Fitting a nanobody to the helices of an SRA1/Sec31 domain

A helical surface that mixes greasy and polar side chains poses a chemical problem: a binder must cover the hydrocarbon without stranding polar groups away from water. Here the surface belongs to an SRA1/Sec31 domain-containing protein from Rhizopus microsporus, and the binder is a nanobody. Every structure and binding outcome below comes from computation, not experiment.

Target: MTINPLTSATSSPPSTDFRNTVIENHWNDPPIKIFNKNTISETSKECVDEKEIANIITVTLDTCKLQLQNGPQKRIIDDTNRRISVLIDQLNNQQLPQHIVHSLFTLTQALQTKNYRKALEVHTQLMLTEYDAHGNWIIGLKRLIDLTSSISA

Starting nanobody: QVQLVESGGGLVQPGGSLRLSCAASGFTSSIHVYAWFRQAPGKEREGVSWLFVAFNLPTYVDSVKDRFTISRHNANNTVYLQMNMLKPEDTAIYYCAAAERVSPEVLTGNPDYWGQGTQVTVSS

Folding the sequences together gives this model.
């Protein structure tokens, strides 16, 4: 009988490497790389435009602020704004790994189509995998989804 | 860069309906708010309805809520104002407006772009 000596101890993901923006071997690792490897573009064509993601989030937050400015949720909105500003700064300075940027793109597309179930699914995956390094704005993102949903209802 | 052209105004009896159209052209991808304003004779121009593009959110002033509906047809960049149960007090020149930023100025009459206006007259 083989005894499994490895506990399923959930090792924390390594999160302290400030250079972990280079997670993969650089040049070739989008999810469908095999079919697109021979394509031309080196970096910017394969990346989702972080400025577009930042713009969608900013416009969404500004709409919530304007619509709820006279309501009881001002404190929640101000806190959300503070947390989201960290995310916006990281997007504008290209400080996020590509898998996070891709998840944020999916989330923002879901927001634009009022698919709040999909937005929350993506948020839950971010919470499960990225909280240690990015929990501040991940919390803010949940609040933004909830605020946006409440205005549309 | 953005041009707004209204149509659909006219004379209508109280209780009647009209649909205003606003055709938007030019660099419309930068627009985040569309709006309808109106100016009655002898009065200041006032906001009527706004459409926030980010999640297609319509809003209205209380006096027209439940009677007016703002909407947008994305394929032809046309914004509509469906006006039902019209009253003599709704008589005004109606203006389409648009803004590149979501800010309080868009509510109070400082959007970035204006149409030429279309007359709506509600008279018995």
């Amino acid at each position: 009988m083989t005894i499994n000596p490895l506990t399923s101890a959930t090792s924390s993901p390594p999160s302290t490497d400030f250079r972990n923006t280079v997670i993969e071997n650089h040049w070739n690792d989008p999810p469908i790389k095999i079919f697109n490897k021979n394509t031309i573009s080196e970096t910017s064509k394969e990346c989702v435009d972080e400025k577009e993601i930042a713009n969608i989030i900013t416009v969404t937050l500004d709409t919530c602020k304007l619509q709820l400015q006279n309501g009881p949720q001002k404190r929640i909105i101000d806190d959300t704004n503070r947390r989201i500003s960290v995310l916006i700064d990281q997007l504008n300075n290209q400080q996020l790994p590509q898998h996070i940027v891709h998840s944020l793109f999916t989330l923002t597309q879901a927001l634009q189509t009022k698919n709040y179930r999909k937005a929350l699914e993506v948020h839950t995956q971010l919470m499960l995998t990225e909280y240690d390094a990015h929990g501040n704005w991940i919390i803010g993102l949940k609040r933004l989804i909830d605020l946006t949903s409440s205005i549309s209802a | 860069q953005v041009q707004l052209v209204e149509s659909g105004g006219g004379l209508v009896q109280p209780g009647g309906s009209l649909r205003l159209s606003c055709a938007a052209s030019g660099f419309t991808s930068s627009i985040h708010v569309y709006a309808w304003f109106r100016q009655a004779p002898g009065k200041e121009r006032e906001g009527v309805s706004w459409l926030f593009v980010a999640f297609n959110l319509p809003t209205y002033v209380d006096s027209v809520k439940d009677r007016f509906t703002i909407s947008r047809h994305n394929a032809n960049n046309t914004v509509y104002l469906q006006m039902n149960m019209l009253k003599p007090e709704d008589t005004a020149i109606y203006y389409c407006a648009a803004a590149e930023r979501v800010s309080p100025e868009v509510l109070t009459g400082n959007p970035d772009y204006w149409g030429q206006g279309t007359q709506v007259t509600v008279s018995s």

Numbering is sequential along each chain, not by antibody convention. The binder starts with H32 of CDR1 and A54 of CDR2 on the target's V59. CDR2 also supplies F52, F55 and L57, while V102, P104 and L107 of CDR3 gather around the target's L66. Every substitution is in the binder, and each round builds on the running best.

Round 1. There is reason to expect that L57→T makes binding weaker. The leucine rests against the target's Q67 and I151, whereas the variant has no reliable placement. Threonine, shorter and more polar, probably covers that patch poorly.

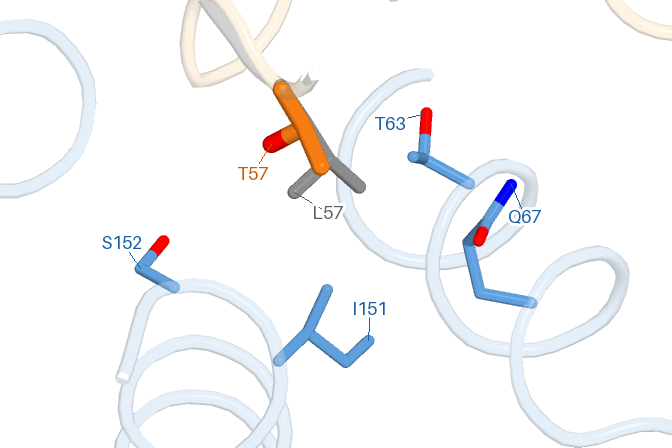
L57→T overlaid on the earlier pose near Q67 and I151, with the old side chain gray, the new one orange and target residues blue. Here and below, any dashes link polar atoms that lie close in one sampled model; the text follows the consensus of the predictions, so the two can differ.

Round 2. With F52→L, L57→T and L107→D, the predicted association seems to deteriorate. F52 normally covers the target's T63, L66 and Q67, and L107 also meets L66. No convincing complex emerges. A charge beside leucine could be costly, but L57→T already loses ground alone.

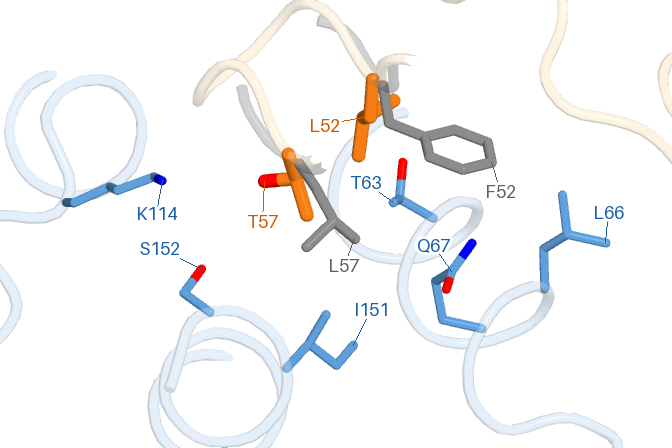
F52→L and L57→T overlaid on the earlier pose near target T63, L66, Q67 and I151.

Round 3. In the L57→W, V106→P and L107→F variant, the modelled interaction is weakened, and its geometry is uncertain. Rings replace the leucines on the target's I151 and L66, while proline constrains a position that only grazes L66. Extra hydrophobic bulk is evidently not sufficient.

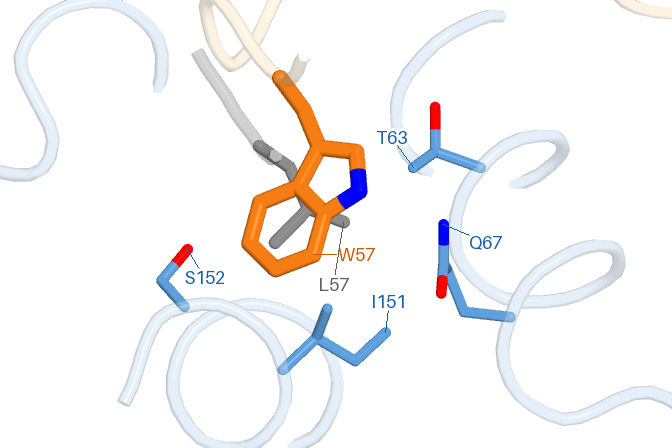
L57→W near target Q67 and I151.

Round 4. For the H32→K, F55→L and L107→A variant, predicted binding probably deteriorates. These changes put a charge near the target's V59, remove the ring lying on its T60, T63, K114 and T148, and trim a contact with its L66. With no dependable pose, their effects cannot be separated.

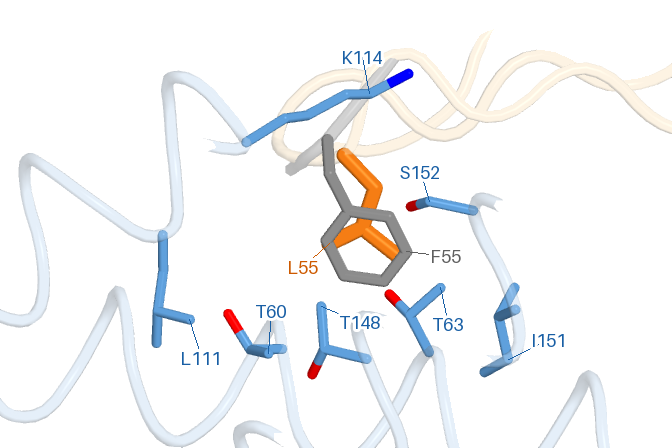
F55→L overlaid on the earlier pose near target T60, T63, K114 and T148.

Round 5. Relative to the running best, A54→Y weakens the computed association. Alanine's methyl group sits against the target's V59, and the tyrosine variant finds no clear docking position. The ring may be too large for this space.

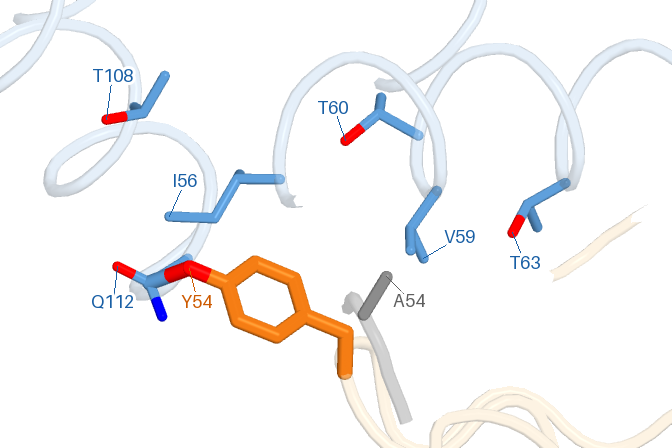
A54→Y near target I56, V59 and T60.

Round 6. Predicted binding strength for the F52→L, N56→Q and L57→A variant seems lower than for the running best. Two side chains touching the target's Q67 shrink, while N56, which merely brushes its K114, lengthens. The pose is unresolved, and lost nonpolar coverage is a plausible cause.

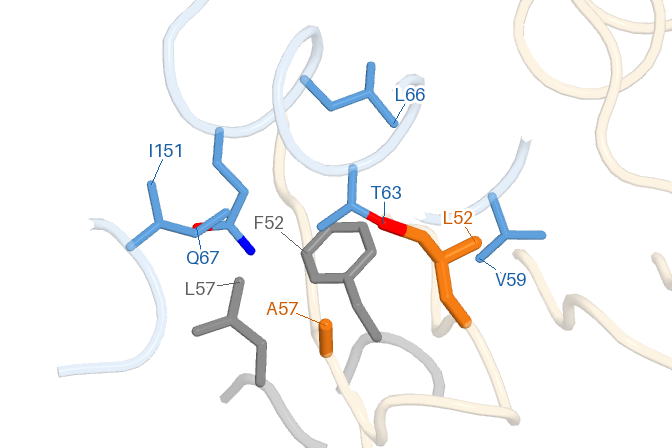
F52→L and L57→A near target T63, L66, Q67 and I151.

Round 7. There is reason to expect that A54→V makes binding much stronger. Valine keeps the contact with the target's V59, and the pose shifts, bringing the binder's F55 against the target's S152. Two added methyl groups likely fill space that alanine leaves open, without tyrosine's bulk. This variant becomes the running best.

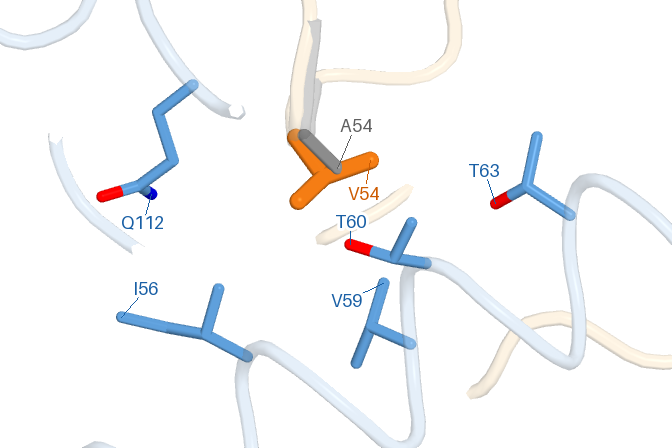
A54→V near target I56, V59 and T60, with the old binder overlaid on the new pose.

Round 8. With H32→Y, the predicted association seems to deteriorate sharply. Tyrosine still touches the target's V59 and adds a hydrogen bond to its D62, but the binder docks differently. The local contacts do not explain the loss, and they show that a new hydrogen bond need not mean a better interface.

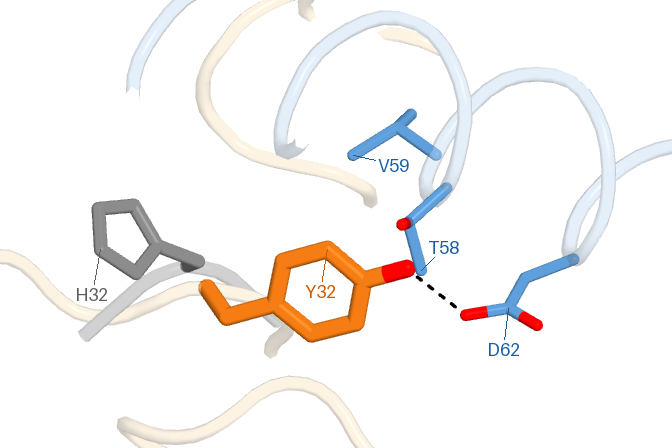
H32→Y near target V59 and D62, with the old binder overlaid on the new pose.

Round 9. In the F52→Y, V54→Q and S103→A variant, the modelled interaction is greatly weakened. No trustworthy pose remains. S103 hardly reaches the target's L66, but the other changes bring polar groups to close contacts: F52 on the target's T63 and L66, and V54 on its V59. Burying those groups may be costly.

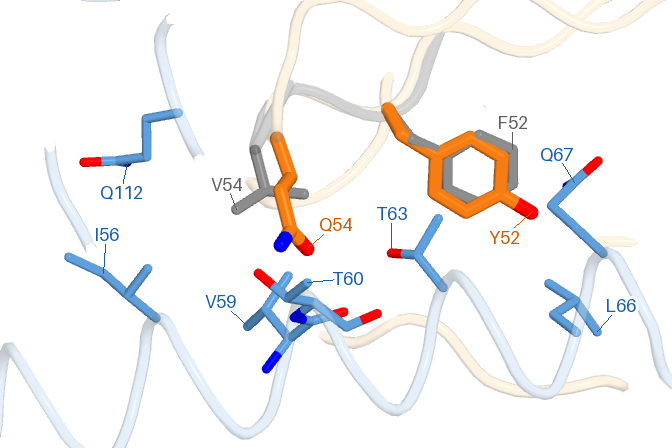
V54→Q and F52→Y overlaid on the earlier pose near target V59, T63 and L66.

Round 10. For the F55→E, S103→Q and L107→A variant, predicted binding probably deteriorates severely. In the running best, F55 spans the target's T60, T63, K114, T148, I151 and S152, and its backbone hydrogen-bonds to K114. The variant cannot be placed with confidence. Glutamate may suit this patch poorly despite the nearby lysine, though both CDR3 changes near the target's L66 could contribute.

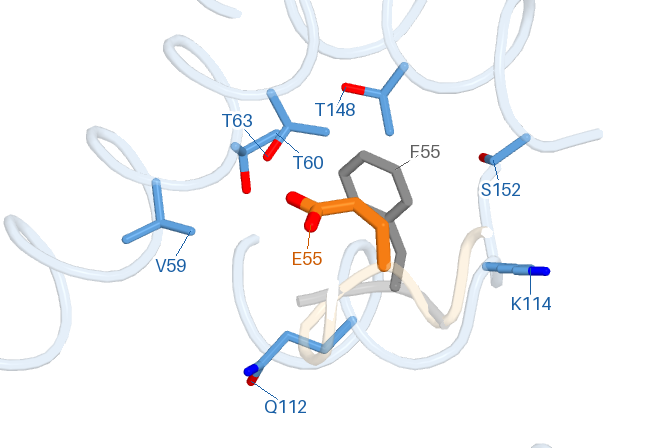
F55→E overlaid on the earlier pose near target T60, T63, K114 and T148.

Round 11. Relative to the running best, F52→N greatly weakens the computed association and leaves the pose undetermined. This lone substitution suggests that a small polar amide cannot replace the broad nonpolar face covering the target's T63 and L66.

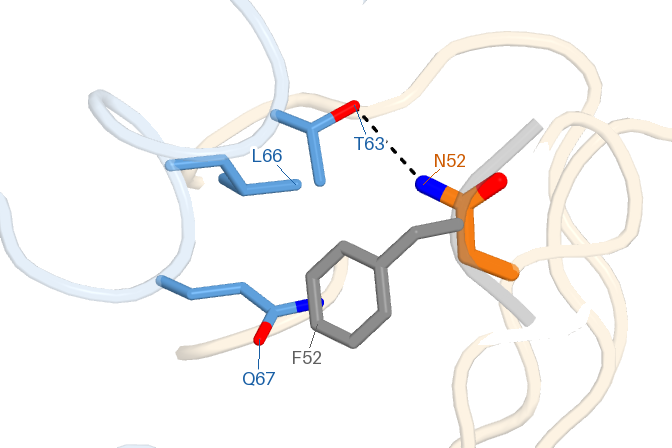
F52→N near target T63, L66 and Q67.

Round 12. Predicted binding strength for the L51→T, L57→R and V106→I variant seems far lower than for the running best. L51 has no consistent target contact and V106 only a marginal one, whereas L57 now lies on the target's Q67, I151 and S152. Charge at 57 is a natural suspect, but no credible complex is available to check.

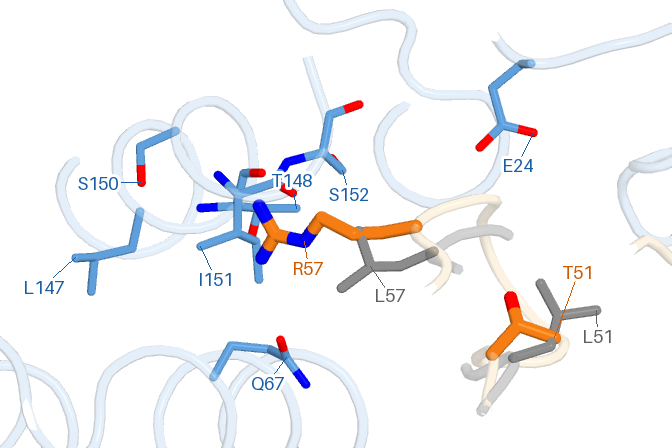
L57→R and L51→T overlaid on the earlier pose near target Q67, I151 and S152.

Round 13. There is reason to expect that F52→L, F55→I and L57→T together make binding much weaker. The docking becomes ambiguous. All three side chains get smaller, probably thinning CDR2's coverage of the target's T63, L66 and I151.

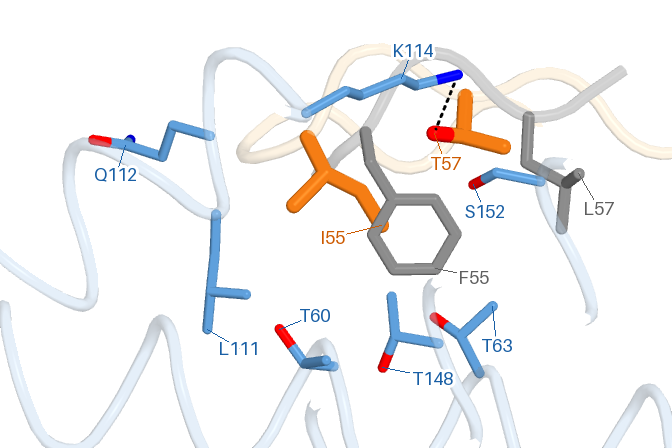
F55→I and L57→T near target T60, T63, T148 and S152.

Round 14. With N56→S, L57→A and G109→F, the predicted association seems to deteriorate markedly, and no firm pose appears. Alanine likely falls short of the target's Q67, I151 and S152. N56 and G109 make little or no target contact, though replacing them could alter loop shape.

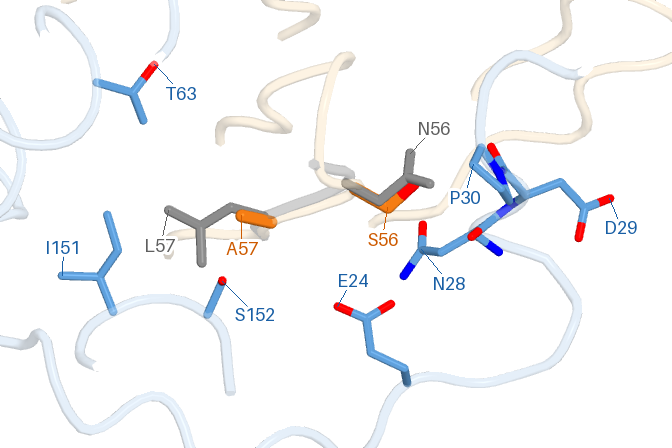
L57→A and N56→S overlaid on the earlier pose near target T63, I151 and S152.

Round 15. In the F52→H, L57→V and T108→Q variant, the modelled interaction is much weakened. The binder's T108 makes no lasting contact, and the variant's placement is unclear. A more polar ring at the target's L66 and a shorter side chain at its I151 could each contribute.

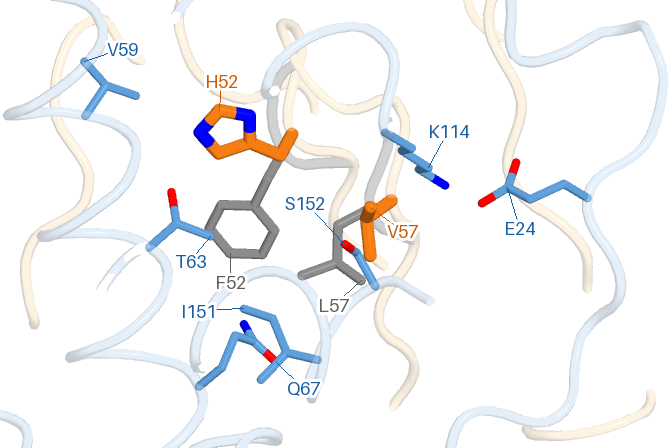
L57→V and F52→H overlaid on the earlier pose near target T63, Q67 and I151.

Round 16. For the H32→Y, F55→L and A99→S variant, predicted binding probably improves greatly, making it the running best. Y32 rests on the target's V59 without the D62 hydrogen bond. L55 keeps the target's T60, T63 and T148 and the backbone bond to K114, but gives up packing against K114, I151 and S152. Position 99 stays out of steady contact. As the pose shifts, V54 gains the target's Q112 and L57 loses its S152. H32→Y fares badly alone and F55→L appears in the weaker round 4 variant, so context seems to matter, and no single substitution can take the credit.

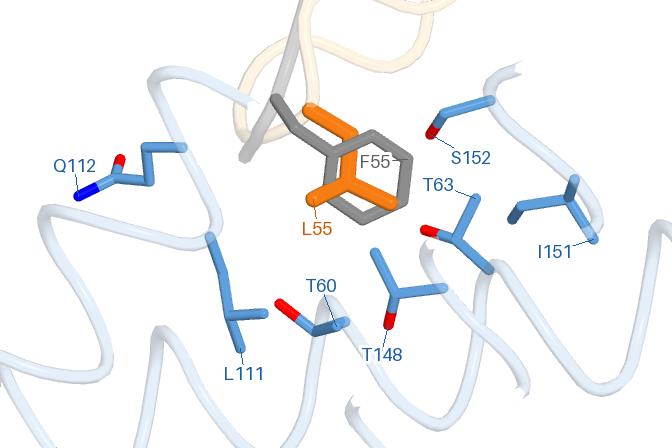
F55→L near target T60, T63, T148 and I151.

The best design overall carries H32→Y, A54→V, F55→L and A99→S. It has a confidently modelled interface and is predicted to bind far better than the starting nanobody.

Final nanobody: QVQLVESGGGLVQPGGSLRLSCAASGFTSSIYVYAWFRQAPGKEREGVSWLFVVLNLPTYVDSVKDRFTISRHNANNTVYLQMNMLKPEDTAIYYCAASERVSPEVLTGNPDYWGQGTQVTVSS

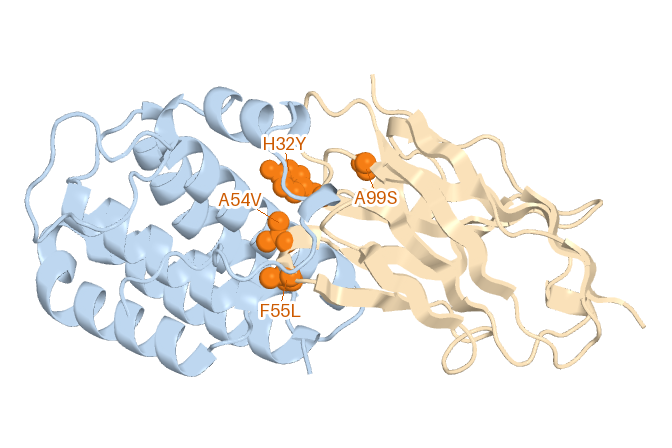
The whole final complex, with the target pale blue, the binder pale orange and side chains that differ from the start as orange spheres.

For this target, the predictions favor well-fitted nonpolar side chains, led by CDR2. They favor phenylalanine at binder position 52 over the target's T63 and L66, compact valine at 54 against its V59 and Q112, and leucine at 57 on its Q67 and I151. Position 55 suits a hydrophobic residue over the target's T60, T63 and T148, with its backbone bonded to K114. Leucine there and tyrosine at 32 are supported only together, alongside S99. In CDR3, V102, P104 and L107 cover the target's L66, though none is tested alone.

The predictions disfavor a bulky ring at 54, small polar replacements at 52 or 57, and tyrosine at 32 by itself. Every variant that adds a charge at the interface also scores worse, but always in company with other substitutions, so that warning is less certain.